Client: The site on archaemetzincin, a bacterial protein, mixes greasy side chains with charges and exposed backbone, much of it in loops. How can a minibinder cover the greasy parts while satisfying polar groups that lose their water?

The target sequence is: MIALVPVGEIEANILEYLKDSLKVRLAREVVIESELDVPGSAYNPKRNQYYATPIVKSISDSVNGYDKVLGVIDSDLWVPGLNFIFGEAEGIRGKTGIISLSRLRQEFYGLPPDTNLFYERALKEAVHELGHLYGLLHCANPGCVMHFSNSLRDTDYKDSKFCPECVRKLQLQE

The starting binder is: QKTLEEKEEEFIEIAKKRGMNEETARALFRYAERYYDPSAFKDIEEFFNFLLREFGGQLEFEVSQ

This is the structural model for those sequences.
Amino acid sequence: MIALVPVGEIEANILEYLKDSLKVRLAREVVIESELDVPGSAYNPKRNQYYATPIVKSISDSVNGYDKVLGVIDSDLWVPGLNFIFGEAEGIRGKTGIISLSRLRQEFYGLPPDTNLFYERALKEAVHELGHLYGLLHCANPGCVMHFSNSLRDTDYKDSKFCPECVRKLQLQE
Amino acid sequence: QKTLEEKEEEFIEIAKKRGMNEETARALFRYAERYYDPSAFKDIEEFFNFLLREFGGQLEFEVSQ
């Protein structure tokens, strides 16, 4: 069973979309958990970003009783060495990951809203981080959801599905 | 074969020669090894060069020219 955990206020429609879509993509039950506060201690005011790693740890410490836990935050994330990230996992076969919705919206770039594109991008990032938690590394196939995205162009190009090789890797782990 | 810790220290030394400070290099290695297998590369320098290409403009710092 997978928990979706809102970190701060998250629009109900995107949470329901992810819940229903992840159930299909991962063949796992998904539930939406109670909202957690955004940890103010993770905020960097010069960047207007949150350091992702301590947030992931905080979620992992607070949410129990699930196989996997995915935080959903609508604030921009970074880790040392990178200007931003779309998400983070506690490592391969870890319990907890996080995705950020902020950069997935057209509005972040000053462009007109596109709800379908936003939902599709969010699903790709959610499947990607959960793939790590279920044991997958990054994939070299640019059409695979496990391919690393350094920009939205990469995200928009890839599918929301695992490629056959990644499916095989997941089945070997079962 | 080298341990993950030995690979990390070698990565840091390579990154420092390219202008990255040790704290940033360590954080980058630890982030990247969650998602890539360093042992799948010929050596740690090849791994470092791959990450520069893979992360591209997402990298926070400028690598020495």
């Amino acid at each position: 069973m997978i928990a979706l955990v809102p970190v701060g206020e998250i629009e109900a429609n995107i949470l329901e979309y992810l819940k229903d879509s992840l159930k299909v993509r991962l063949a796992r039950e998904v539930v939406i958990e109670s909202e957690l506060d955004v940890p103010g201690s993770a905020y960097n005011p010069k960047r207007n970003q949150y350091y992702a790693t301590p947030i992931v740890k905080s979620i992992s410490d607070s949410v129990n009783g699930y196989d996997k836990v995915l935080g959903v935050i609508d604030s921009d994330l970074w880790v040392p060495g990178l200007n931003f990230i779309f998400g983070e996992a506690e490592g391969i076969r870890g319990k907890t990951g996080i995705i950020s919705l902020s950069r997935l919206r057209q509005e972040f770039y000053g462009l007109p809203p596109d709800t379908n594109l936003f939902y599709e991008r969010a699903l790709k990032e959610a499947v990607h981080e959960l793939g790590h938690l279920y044991g997958l590394l990054h994939c070299a196939n640019p059409g695979c959801v496990m391919h690393f995205s350094n920009s939205l162009r990469d995200t928009d190009y890839k599918d929301s599905k695992f490629c056959p090789e990644c499916v095989r890797k997941l089945q070997l782990q079962e | 074969q080298k341990t993950l810790e030995e690979k990390e220290e070698e990565f840091i030394e390579i990154a420092k020669k390219r202008g990255m400070n040790e704290e940033t290099a360590r954080a980058l290695f630890r982030y990247a090894e969650r998602y890539y297998d360093p042992s799948a590369f010929k050596d740690i320098e090849e791994f470092f060069n791959f990450l520069l290409r893979e992360f591209g403009g997402q990298l926070e710092f400028e690598v020495s020219q």

Consultant: We can compare each mutant with the reference, the best design so far. Every structure and outcome here is a computed prediction, with no laboratory measurement behind it.

Client: Take binder Tyr35 to Lys and Gln58 to Asn. Tyr35 hydrogen-bonds to the target's Ala89 backbone and lies against His132 and His138; Gln58 touches target Leu82, Asn83, Phe84, Phe148 and Asn150.

Consultant: Little change is expected, so the reference stays. Lys35 trades the Ala89 bond for a salt bridge to target Glu129, while the shorter Asn58 no longer reaches Phe148 or Asn150. Gains and losses may cancel.

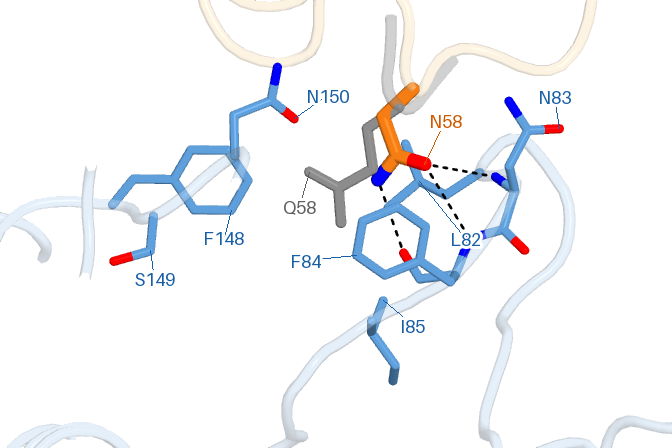
Gln58 to Asn near target Asn83, Phe84 and Phe148, with the old side chain gray, the new one orange and target residues blue. Throughout, dashed lines are the polar contacts of just the one model drawn; the text goes by what most predictions agree on, which may be fewer bonds.

Client: What about Ala27 to Ile and Arg34 to Met, in the binder's second helix? Ala27 rests on target Pro80; Arg34 pairs with target Glu88 and bonds to the Ala89 backbone.

Consultant: They are expected to hurt, and no reliable binding arrangement emerges. Isoleucine may crowd Pro80, or methionine may leave polar groups unsatisfied.

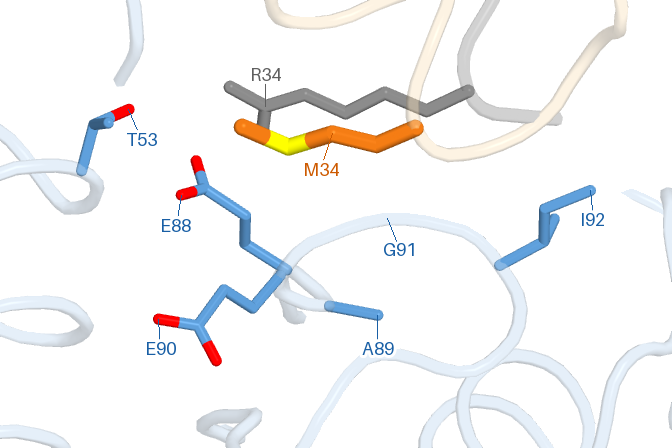
Arg34 to Met near target Glu88, Ala89 and Gly91.

Client: Next, Glu54 to Ser, Glu60 to Lys and Phe61 to Asn. Glu54 contacts target Phe148 and Asn150, Glu60 forms a salt bridge with target Arg47, and Phe61 has no lasting partner.

Consultant: This mutant is also expected to hurt, leaving the binder's placement uncertain. Lysine facing Arg47 would turn attraction into repulsion, though the other mutations could contribute.

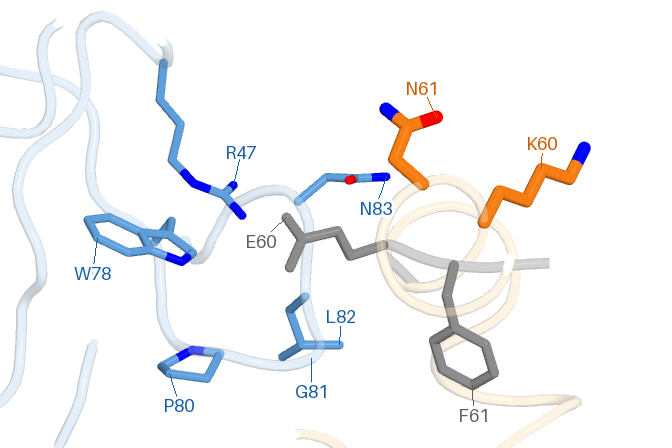
Glu60 to Lys and Phe61 to Asn, overlaid on the reference's pose, near target Arg47, Gly81 and Asn83.

Client: And Arg34 to Val with Leu59 to Val? Arg34 has its Glu88 bridge, and Leu59 bonds through its backbone to target Asn83.

Consultant: No real difference is expected, and neither is kept. Val34 leans on target Gly91 and Ile92, while Val59 only grazes the target. Nonpolar contact may compensate for the lost bridge.

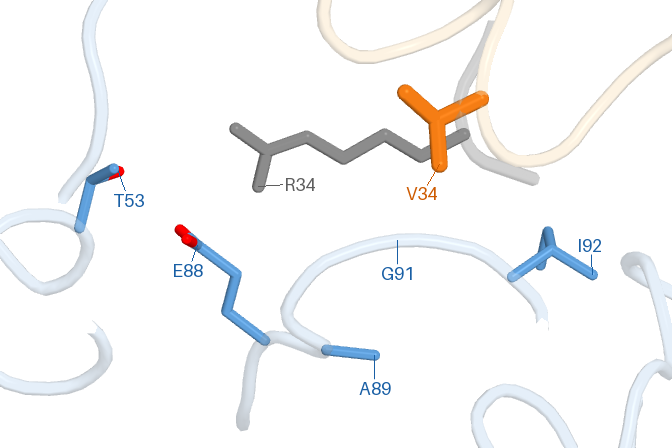
Arg34 to Val near target Glu88, Gly91 and Ile92.

Client: How about Gln58 to Glu and Leu59 to His? Both bond to target Asn83, and Gln58 also to the Phe84 backbone.

Consultant: Expect these to hurt; the complex cannot be placed with confidence. Glutamate lacks the amide's hydrogen-bond donor and brings charge into greasy surroundings, which may matter, but histidine's part is unresolved.

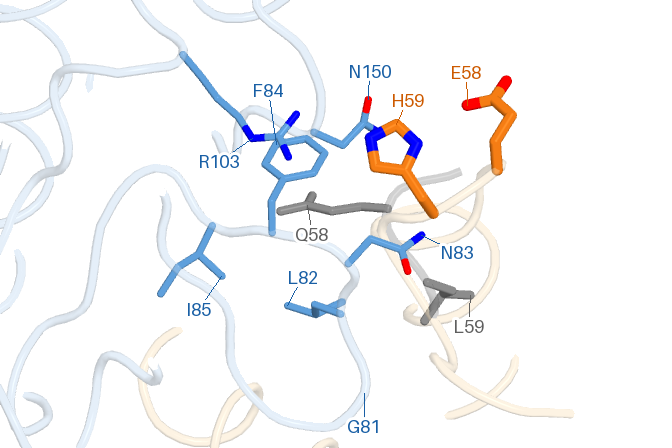
Gln58 to Glu and Leu59 to His, overlaid on the reference's pose, near target Leu82, Asn83 and Phe84.

Client: Consider Ala27 to Gly, at the contact with target Pro80, and Leu59 to Ile, beside target Asn83.

Consultant: The pair is expected to help and becomes the reference. Both new residues only brush the target, but binder Thr24 now meets target Gly81. Removing a methyl group may let the helix settle closer, although the contacts do not clearly explain the gain.

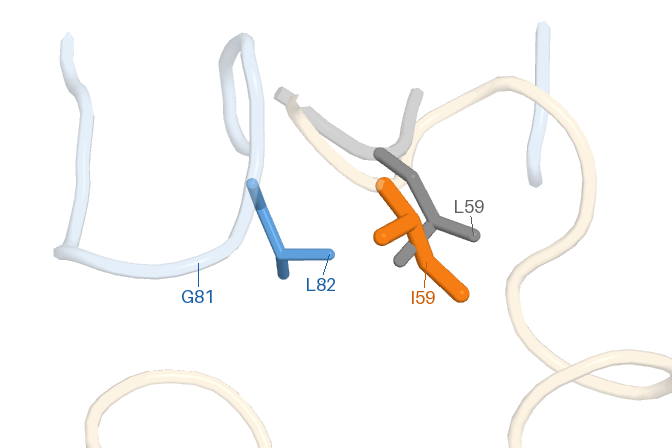
Leu59 to Ile near target Gly81 and Leu82.

Client: Then Leu28 to Ile and Arg34 to Lys? Leu28 now just skims target Pro80, Gly81 and Leu82, while Arg34 holds Glu88 and Ala89.

Consultant: These are expected to help too, and both carry forward. Ile28 sits against Gly81; Lys34 keeps the salt bridge but drops the Ala89 bond. A snugger fit at Gly81 is one possible reason.

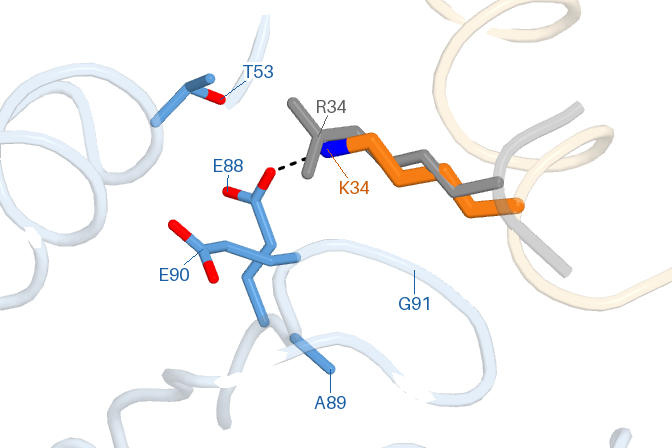
Arg34 to Lys near target Glu88 and Ala89.

Client: In the binder's loop, try Phe55 to Ala, Gly56 to Pro and Gly57 to Asp. Phe55 covers target Leu82 and Phe148, Gly56 has no steady contact, and Gly57's backbone bonds to target Asn83.

Consultant: Together they are expected to help greatly, giving a new reference. Ala55 still touches Phe148, Pro56 rests on target Asn150, and Asp57 bonds to both Asn83 and Asn150. Binder Gln58 gains bonds to target Ser149 and Asn150 while losing that to Phe84. Replacing two flexible glycines probably steadies the loop, though no single mutation can take the credit.

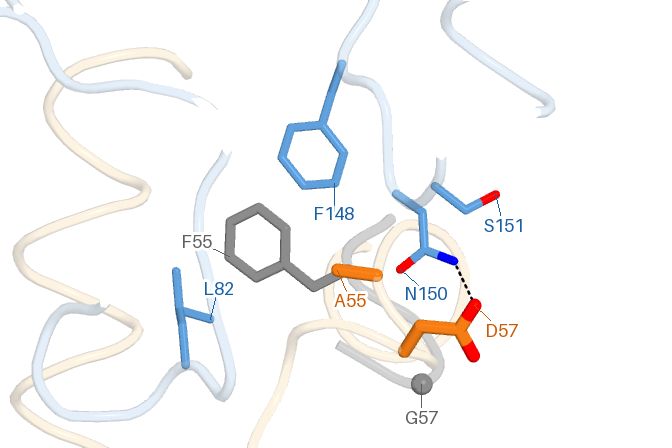
Gly57 to Asp and Phe55 to Ala near target Leu82, Phe148 and Asn150.

Client: What of Met20 to Phe and Tyr31 to His? Met20 has no regular target contact. Tyr31 lies against target Val79, Leu82, Ile85 and Glu88 and bonds to the Gly87 backbone.

Consultant: That is expected to hurt. Phe20 finds no partner, and His31 retains only Val79 and Leu82. Although binder Tyr36 regains a bond to target His138, the smaller ring may leave the greasy patch underfilled.

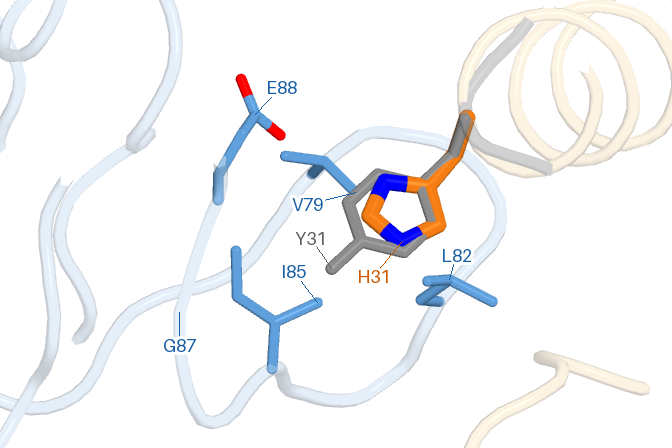
Tyr31 to His near target Val79, Leu82 and Ile85.

Client: Suppose Tyr31 to His, on that same patch, comes with Glu60 to Thr, at the bridge to target Arg47.

Consultant: The combination is expected to hurt. His31 again covers less, and Thr60 keeps only a backbone bond to target Gly81. Losing both packing and charge pairing probably accounts for it.

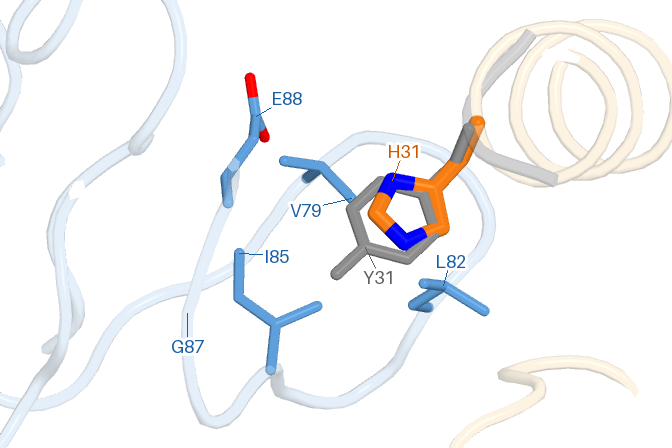
Tyr31 to His near target Leu82, Ile85 and Gly87.

Client: And Tyr31 to His with Leu52 to Met? Tyr31 has the same partners; Leu52, in the third helix, has none that persist.

Consultant: This one is expected to hurt badly. His31 shrinks the contact as before, Met52 stays off the target, and binder Lys34 loses touch with target Ala89 and Gly91. The contacts do not explain the size of the drop.

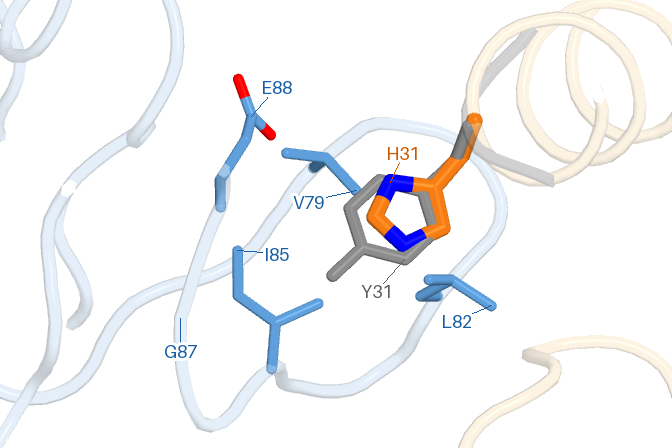
Tyr31 to His near target Val79, Gly87 and Glu88.

Client: Now Glu54 to Gly and Glu60 to Lys. Glu54 lightly touches target His147, Phe148 and Asn150; Glu60 pairs with target Arg47.

Consultant: They are expected to hurt severely, with no dependable complex predicted. Charge repulsion is again plausible, and glycine may also loosen the helix end.

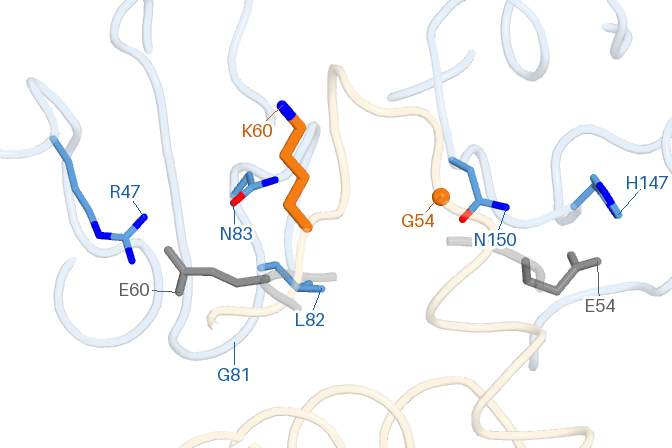
Glu60 to Lys and Glu54 to Gly near target Arg47, His147 and Asn150.

Client: How do Tyr35 to Val and Pro56 to Gln fare? Tyr35 reaches target Ala89, His132 and His138, and Pro56 meets target Asn150.

Consultant: Expect them to hurt greatly; the binder has no convincing position. Valine may be too short to span the histidines as tyrosine and lysine do, and glutamine gives up proline's rigidity.

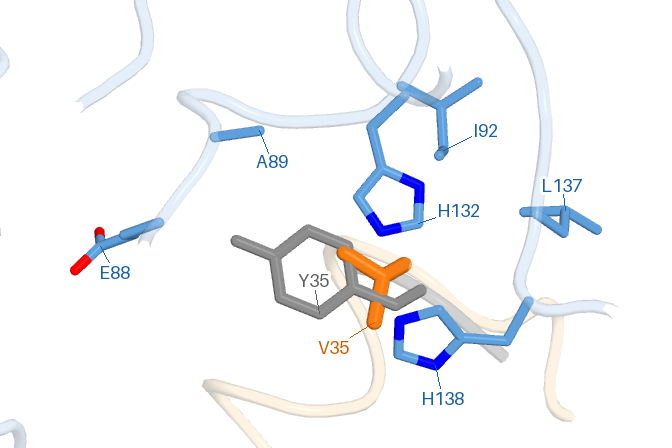
Tyr35 to Val near target Ala89, His132 and His138.

Client: Take Tyr31 to His with Ala32 to Phe. Tyr31 covers the patch around target Leu82, while Ala32 makes no stable contact.

Consultant: This mutant is expected to help, and it becomes the reference. His31 still covers less and Lys34 loses its salt bridge, but Phe32 reaches target Leu82 and Phe148, and binder Ile59 joins it on Leu82. Since the other His31 mutants fare worse, Phe32 plausibly compensates, perhaps filling space vacated by Phe55. It never appears alone, however.

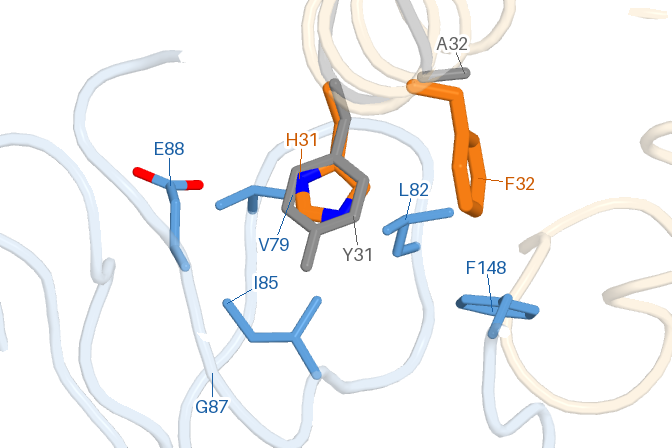
Tyr31 to His and Ala32 to Phe near target Val79, Leu82 and Phe148.

Client: What about Thr24 to Ile and Phe61 to Thr? Thr24 touches target Gly81; Phe61 has no consistent partner.

Consultant: The expected effect is negligible, so the reference stands. Ile24 keeps the Gly81 contact and Thr61 adds none, leaving the interface much as it is.

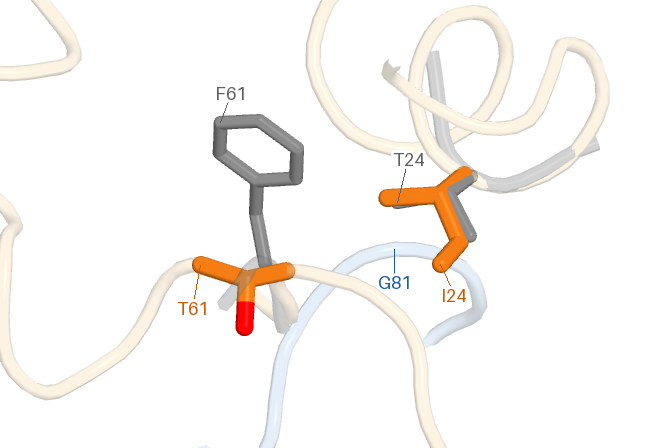
Thr24 to Ile and Phe61 to Thr, with target Gly81.

Client: Consider Glu54 to Arg, Ala55 to Gly and Glu60 to Lys. Glu54 grazes the target around Phe148, Ala55 rests on it, and Glu60 bridges to target Arg47.

Consultant: These are expected to hurt heavily, and the predicted placement becomes unreliable. Every Lys60 mutant does this, consistent with repulsion from Arg47, but each also changes position 54, so the cause is not isolated.

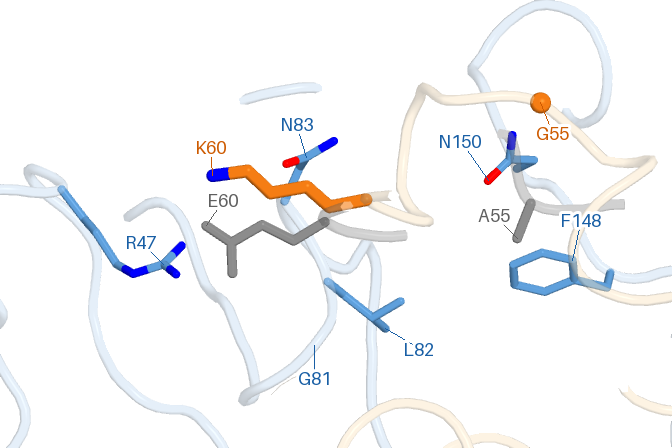
Glu60 to Lys and Ala55 to Gly near target Arg47 and Phe148.

Client: And Thr24 to Ile with Asn49 to Asp? Thr24 meets target Gly81, while Asn49 makes no steady contact.

Consultant: They are expected to make little difference and are not kept. Ile24 again touches Gly81 and Asp49 gains nothing. Either branched side chain seems to suit position 24.

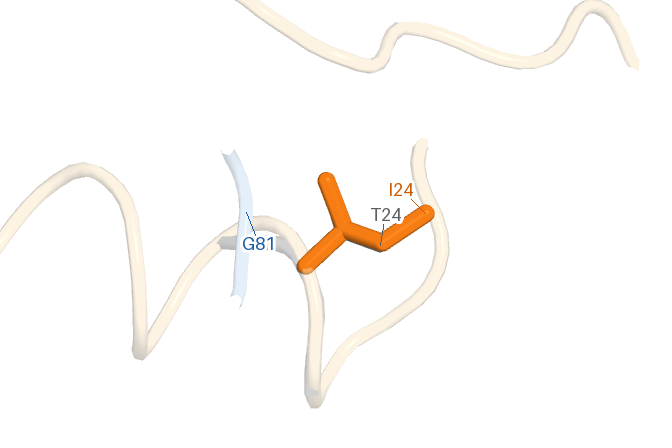
Thr24 to Ile beside target Gly81.

Client: Which design is best overall?

Consultant: The one carrying Gly27, Ile28, His31, Phe32, Lys34, Ala55, Pro56, Asp57 and Ile59. It is predicted to be far better than the start, with a confidently modelled interface.

Its sequence is: QKTLEEKEEEFIEIAKKRGMNEETARGIFRHFEKYYDPSAFKDIEEFFNFLLREAPDQIEFEVSQ

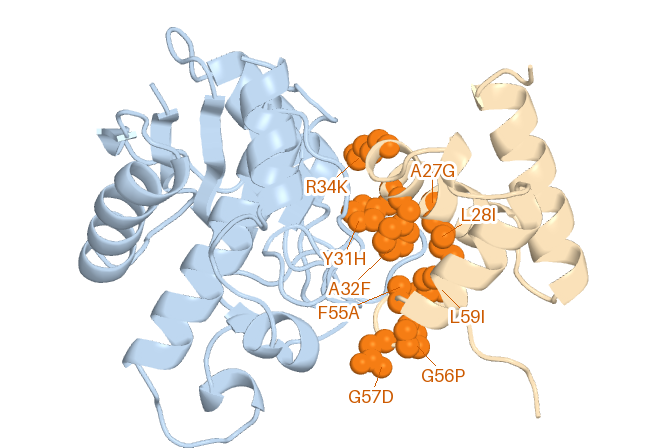
The final complex, with the target pale blue, the binder pale orange and side chains differing from the start as orange spheres.

Client: So what does this target want from a binder?

Consultant: The predictions favor covering target Val79, Leu82 and Phe148 with rings at binder positions 31 and 32, helped by Ile59. Near target Pro80 and Gly81, they favor a tiny residue at 27 alongside Ile28. Position 35 suits a long side chain against target His132 and His138, with binder Tyr36 also bonding to His138, while the salt bridge from 34 appears dispensable.

In the binder's loop, they favor Ala55, Pro56 and Asp57 together, an amide at 58 for hydrogen bonds around target Asn83 and Asn150, and glutamate at 60 facing target Arg47. On evidence from combined mutations, they disfavor lysine at 60, glutamate at 58, valine at 35, bulk at 27, and shrinking Tyr31 without adding packing nearby.